Binder mutations against a bacterial polyketide cyclase

The target was a bacterial polyketide cyclase.

Target sequence: MTTYAARLISVSIDCNWREVYDFTAEPTNFPLWASGLASGVENSGDDWTAQGPEGPIRIRFSPPNEFGVLDHVVTVAPGVEIRIPLRVVANGTGSEVTLTLFQTPGMSDEAFAADAEWVQSDLHALKALMES

Starting binder sequence: LFGPRVLMYFSPEQLERWYERQAAKLAELVKKYGDELVAYVEEFYDNPEEYRRIVEEAKKMSLEEAKAYLIEMMKKHGNLISPMNFEAYLKLQ

Modelled complex:
């Protein structure tokens, strides 16, 4: 049984959680706030693709749901998947959006901290969009 | 979300073309909106000092010099500032 170091990175958004969920659950909206997907996403059968350093990278999003689940899986190579837990819940009349970040083997402390800062920047961009 | 946890699976050579595209976009934004970019970094980053310094240095350069400089900074730091996130910030101002 193995667990890794973890951080919860969240943002509070002054926008109703259903609106935030509906916006973020649409894969074509991710490029507007998720900086690594800035080149856009394109549908590829049941999955999506985005341009990575060596061409298309596959992304599988959670199906639409009533629970605020925005989990997605990035396939960087055959058999190499990165699961990204992402959730929206109500916070009063607004929203709390949380990403759980794990320090998997091979990730230095510096890379883990940089990843957390990257996630925080993206979540703040989502906040800025939804509060406009 | 793409970020360091995804990019770490690629070699420096594979990442070079990625950084070239990101740096070109960011350099244009530095030249057009350098002061706004500093404000953005101050607002959205926990440890803004290094990113602020990088933006301030790039502001002093020509567009081509800034591109080269930002590529090297992205290589050192694994990525810097998202041009797309900053553009979204500008729309909301």

All structures here were modeled, and every effect on binding is a prediction drawn from them, not a measurement.

The first candidate, a form of the binder with leucine in place of Phe2, alanine in place of Gly3, leucine in place of Trp18 and serine in place of Phe44, was predicted to grip the target less tightly than the start. It could not be placed reliably on the target. Previously, Phe2 had nestled among target residues including Leu37, Ile57 and Val74, Trp18 had covered Gly52 and Pro53, and Phe44 had met His124. Losing these aromatic rings plausibly cost packing, although no single mutation could be blamed. The start remained the running best.

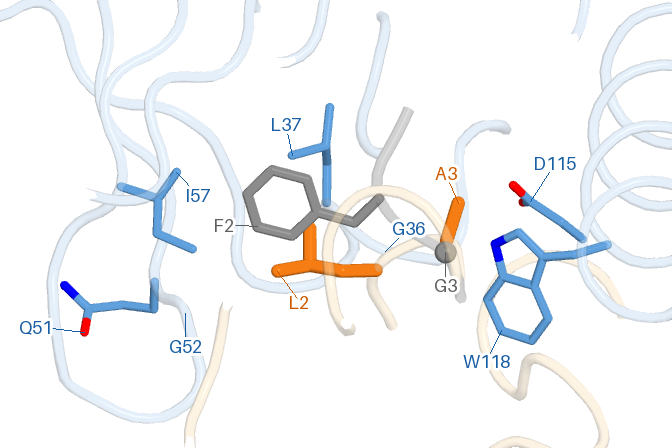
Leucine in place of Phe2 and alanine in place of Gly3, overlaid on the earlier pose near target Leu37 and Trp118, with old side chains gray, new ones orange and target residues blue. Throughout, dashed lines are the polar contacts of just the one model drawn; only those that persist from model to model count as bonds in the text.

The variant with arginine in place of Glu43 probably bound more strongly, according to the models, and became the running best. Glutamate, in the binder's second helix, had lacked a steady partner, whereas arginine hydrogen-bonded to target Ser132. The neighboring Phe44 also shifted from target His124 to Ala125 and Ala128, so the benefit may have come from how this helix settled.

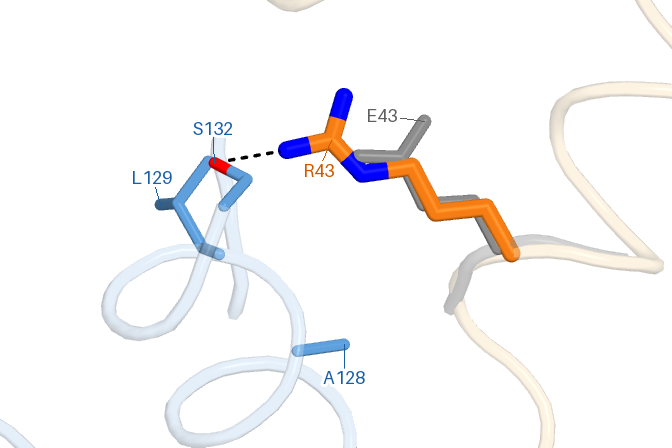
Arginine in place of Glu43 near target Leu129 and Ser132, with the old binder overlaid on the new pose.

Tryptophan in place of Arg43 destabilized the modeled complex and was dropped. Its ring lay against target Ala128 and Leu129, but the binder's Phe44 lost those same partners, and the Ser132 hydrogen bond disappeared. The two aromatic side chains seemed to compete for one small hydrophobic patch.

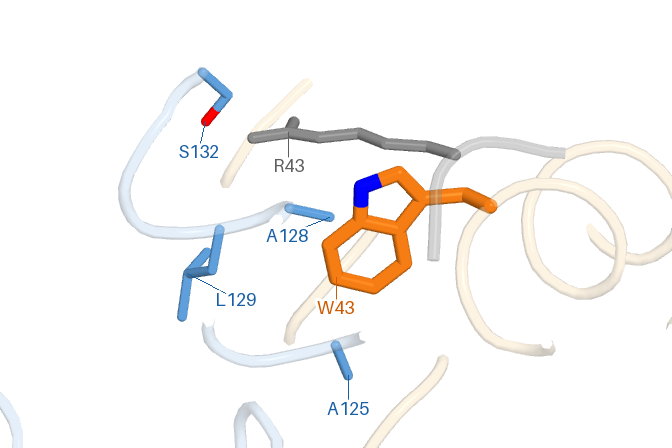
Tryptophan in place of Arg43, beside target Ala128, Leu129 and Ser132.

Binding was evaluated for tyrosine in place of Trp18, which hurt predicted affinity severely. Tryptophan, in the second helix, had rested on target Pro53, and the variant yielded no trustworthy arrangement. Proline stacks well against aromatic faces, and tyrosine's smaller ring may have covered it inadequately. Trp18 stayed.

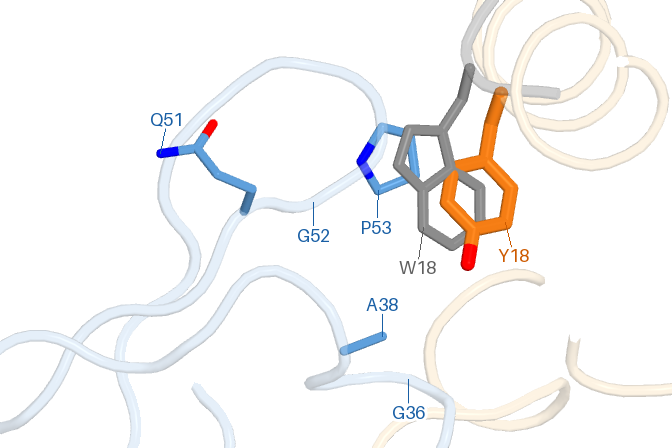
Tyrosine in place of Trp18, near target Gly52 and Pro53.

The form with tyrosine in place of Asn85 was expected to grip far less tightly and was set aside. From the fifth helix, asparagine had hydrogen-bonded to the target backbone at Pro31 and Ala34. The variant's position was too uncertain to interpret, but a bulky ring would be unlikely to reproduce a short amide's bonding geometry.

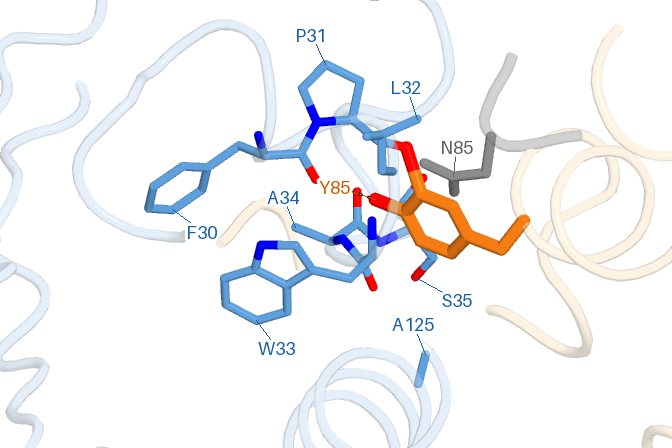
Tyrosine in place of Asn85, beside target Pro31, Trp33 and Ala34.

The variant with valine in place of Arg43 was predicted to bind about as strongly, so the running best kept arginine. The bond to target Ser132 was gone, while valine's backbone bonded to target His124. The Ser132 bond thus looked dispensable, and arginine's earlier advantage may have owed more to removing glutamate.

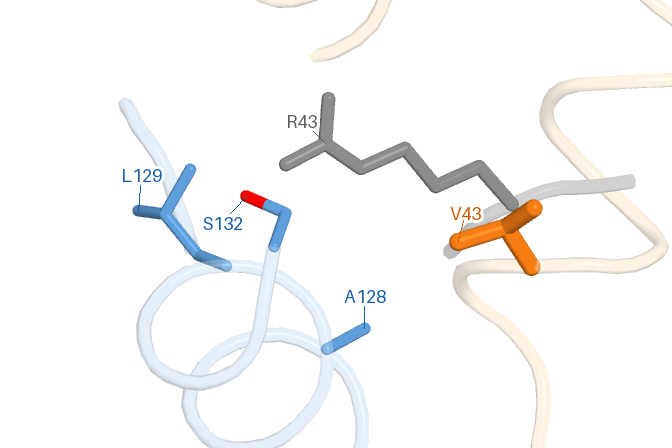
Valine in place of Arg43, near target Ala128 and Ser132.

Together, valine in place of Leu1, glycine in place of Phe2, proline in place of Arg43 and isoleucine in place of Leu92 destabilized the computed complex. At the binder's tip, valine kept target Ala34 and met Ile84, but lost leucine's packing against Trp33, Leu99 and Asp122. Glycine had no side chain to offer target Leu37 and Ile57, and the other new residues only grazed the surface. Proline may also have strained its helix. These effects could not be separated, and none of the mutations was kept.

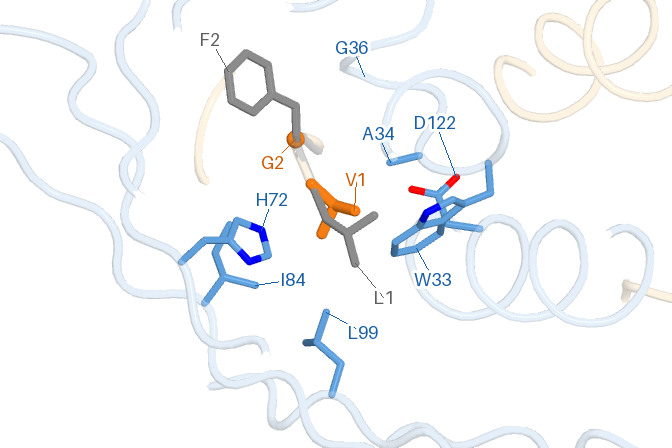
Valine in place of Leu1 and glycine in place of Phe2, near target Trp33, Ala34 and Gly36.

Binding was computed for glutamine in place of Phe44, which hurt it greatly. Phenylalanine had reached from the second helix onto target Ala125, Ala128 and Leu129. No dependable complex emerged with glutamine, whose polar amide was presumably a poor match for that nonpolar patch. Phe44 was retained.

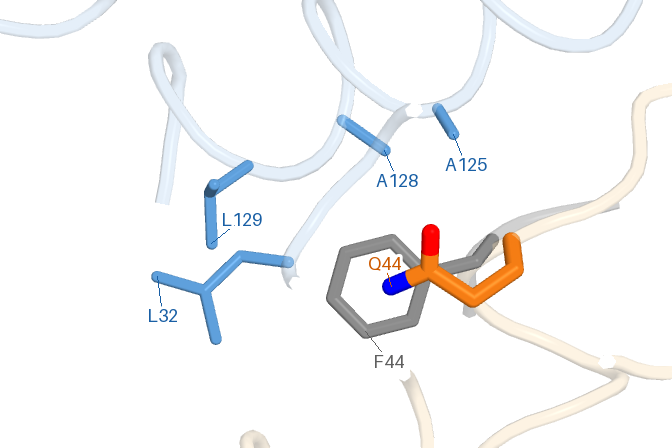
Glutamine in place of Phe44, overlaid on the earlier pose beside target Ala125, Ala128 and Leu129.

The form with leucine in place of Asp46 was predicted to grip more tightly and became the running best. At this loop position, aspartate had touched target His124 and made a backbone hydrogen bond with it. Leucine gave up the bond but packed against both Gln120 and His124, suggesting that even polar target residues offered useful surface to a nonpolar side chain.

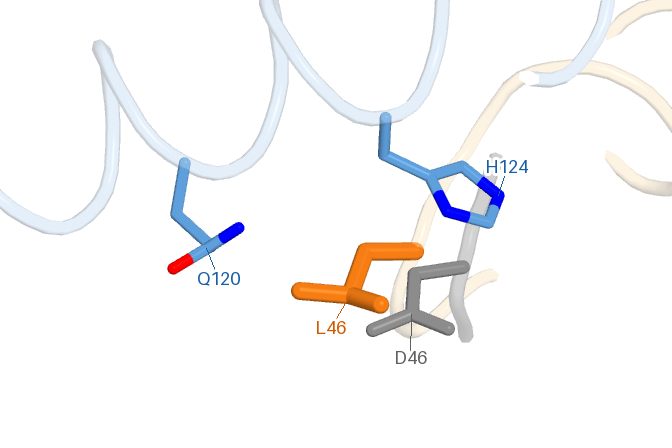
Leucine in place of Asp46, beside target Gln120 and His124.

The variant with threonine in place of Leu46 probably bound far less strongly, going by the prediction, and was discarded. Threonine kept target His124 but lost Gln120, perhaps for lack of reach. Farther away, the binder's Phe2 and Phe10 lost target Ala50 and Val76, respectively. These modest changes only partly explained so large a decline.

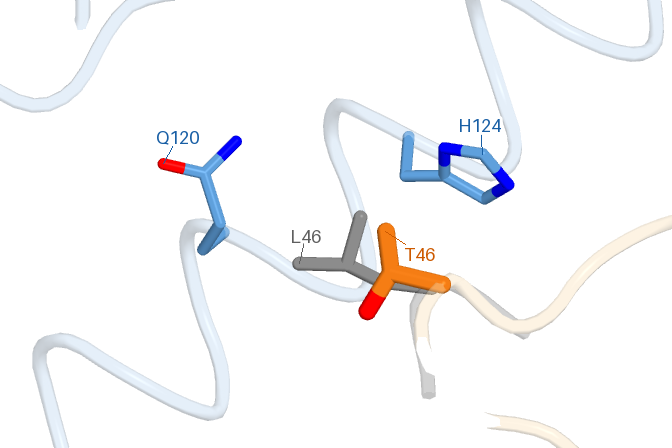
Threonine in place of Leu46, near target Gln120 and His124.

Isoleucine in place of Leu1, combined with tyrosine in place of Asn85, greatly destabilized the modeled complex. Leucine had fitted against target Trp33, Ala34, Leu99 and Asp122, whereas isoleucine, which branches nearer the backbone, merely brushed that region. Tyrosine bonded to target Asp122 and the Trp33 backbone but forfeited asparagine's bonds to Pro31 and Ala34. Since tyrosine alone had already fared badly, isoleucine's share was unclear. Neither was carried forward.

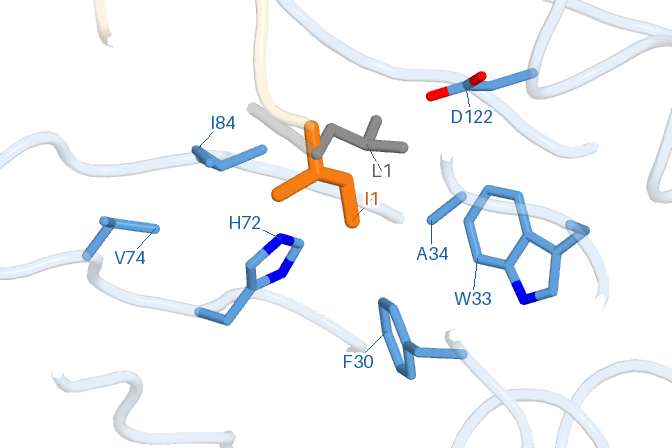
Isoleucine in place of Leu1, among target Trp33, Ala34 and Asp122.

Binding was evaluated for valine in place of Asn79, which hurt it in the prediction. This loop asparagine had leaned on target Trp118, while valine found no lasting partner, and the binder's Leu7 and Trp18 both lost target Leu37. Extra hydrophobicity apparently offered nothing without a surface to meet. Asn79 stayed.

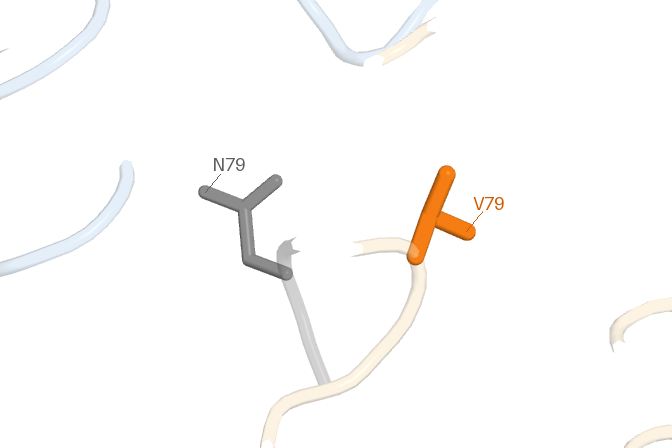
Valine in place of Asn79, with the old binder overlaid on the new pose and no target residue near enough to draw.

The form with valine in place of Pro4 and tyrosine in place of Phe10 was expected to grip more tightly, and it became the running best. In the first helix, valine exchanged target Trp118 for Ala111 and made a backbone hydrogen bond to Asp115, plausibly using the amide hydrogen that proline lacks. In the following loop, tyrosine kept target Pro53, Glu54 and Val76 while trading Ile57 for Leu37. Either mutation, or both, could have supplied the gain.

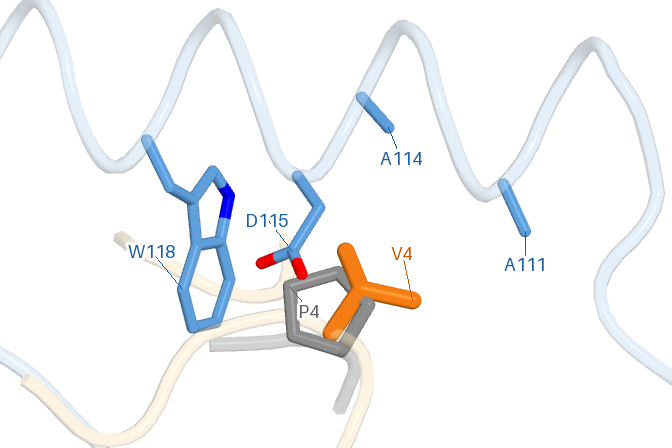
Valine in place of Pro4, beside target Ala111, Ala114 and Asp115.

The variant with valine in place of Tyr89 was predicted to bind less strongly and was not kept. Valine settled against target Leu32, which tyrosine had only skimmed, so the local contacts did not explain the result. The larger ring may have helped support the binder's fifth helix.

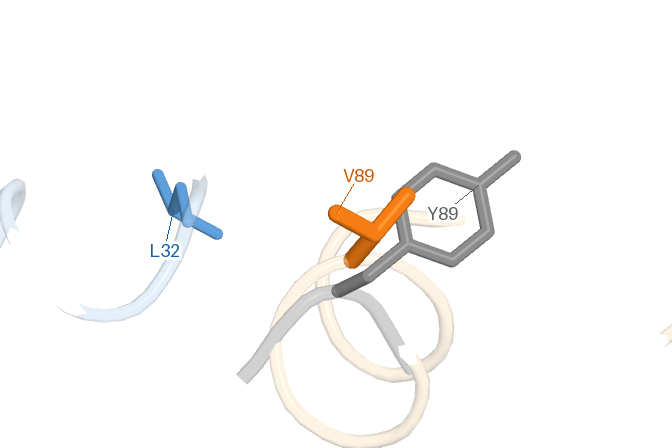
Valine in place of Tyr89, next to target Leu32.

A candidate combining arginine in place of Met8, tyrosine in place of Leu46, arginine in place of Tyr51 and glutamate in place of Met84 stabilized the computed complex and became the running best. In the first helix, Met8 had touched target Met107; Arg8 instead formed a salt bridge with Asp115 and bonded to the Ala111 backbone. Tyr46 spanned target Gln120, Ser121 and His124, where leucine had by then held only His124. Binder position 51 had no steady contact before or after, and Glu84 kept target Ser39 but lost Pro31 and Gly40. Arg8 and Tyr46 were plausible contributors, though neither was tested alone.

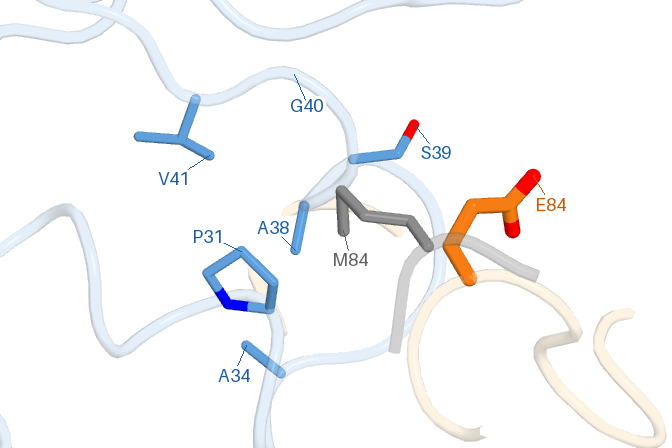
Glutamate in place of Met84, near target Pro31, Ser39 and Gly40.

Binding was computed for glutamine in place of Arg5 with glutamate in place of Arg43, which hurt it severely, leaving the running best unchanged. In the first helix, glutamine preserved packing against target Ile82 and Leu101 but lost Met107, the Asp115 salt bridge and a bond to the Phe102 backbone. Glutamate lost the bond to target Ser132. The missing charge pair probably mattered, but glutamate had already fared worse than arginine at position 43, so both mutations may have contributed.

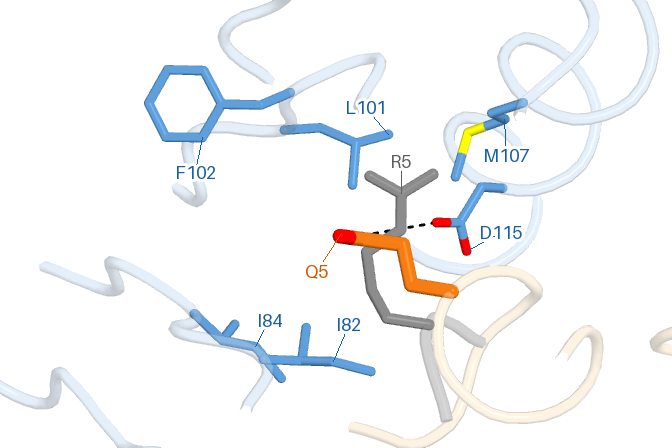
Glutamine in place of Arg5, among target Ile82, Leu101, Phe102 and Asp115.

The overall best carried Val4, Arg8, Tyr10, Arg43, Tyr46, Arg51 and Glu84, and was predicted to bind far better than the start.

Its sequence: LFGVRVLRYYSPEQLERWYERQAAKLAELVKKYGDELVAYVERFYYNPEERRRIVEEAKKMSLEEAKAYLIEMMKKHGNLISPENFEAYLKLQ

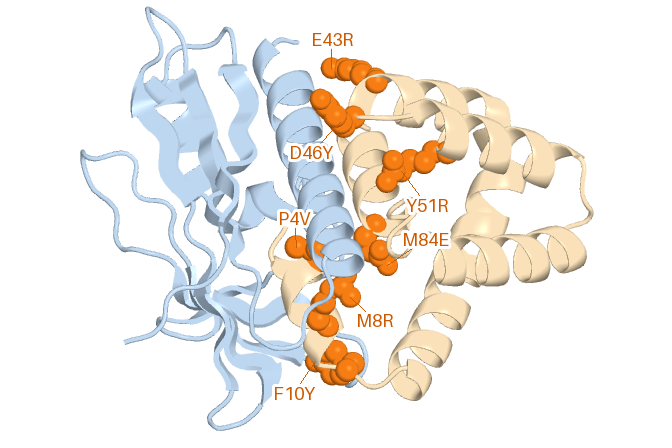
The whole final complex, with the target pale blue, the binder pale orange and side chains that differ from the start as orange spheres.

The predictions favored a binder with a well-packed hydrophobic tip, with Leu1 against target Trp33 and Leu99, and Phe2 among target Phe30, Leu37 and Val74. They also favored arginines at binder positions 5 and 8 facing target Asp115, alongside Val4 and Tyr10, although all these positions were changed only in combinations. Single mutations gave clearer support for a broad ring at 18 over target Pro53, phenylalanine at 44 against target Ala125, Ala128 and Leu129, and asparagines at 79 and 85, the latter bonding to the target backbone. Position 46 did best with enough bulk to cover target Gln120 and His124, while 43 accepted arginine or valine.

The predictions disfavored shrinking the aromatic anchors or Tyr89, a polar residue at 44, aspartate or threonine at 46, glutamate or tryptophan at 43, valine at 79 and tyrosine at 85. New contacts alone were no guarantee of better predicted binding, especially when they displaced existing ones.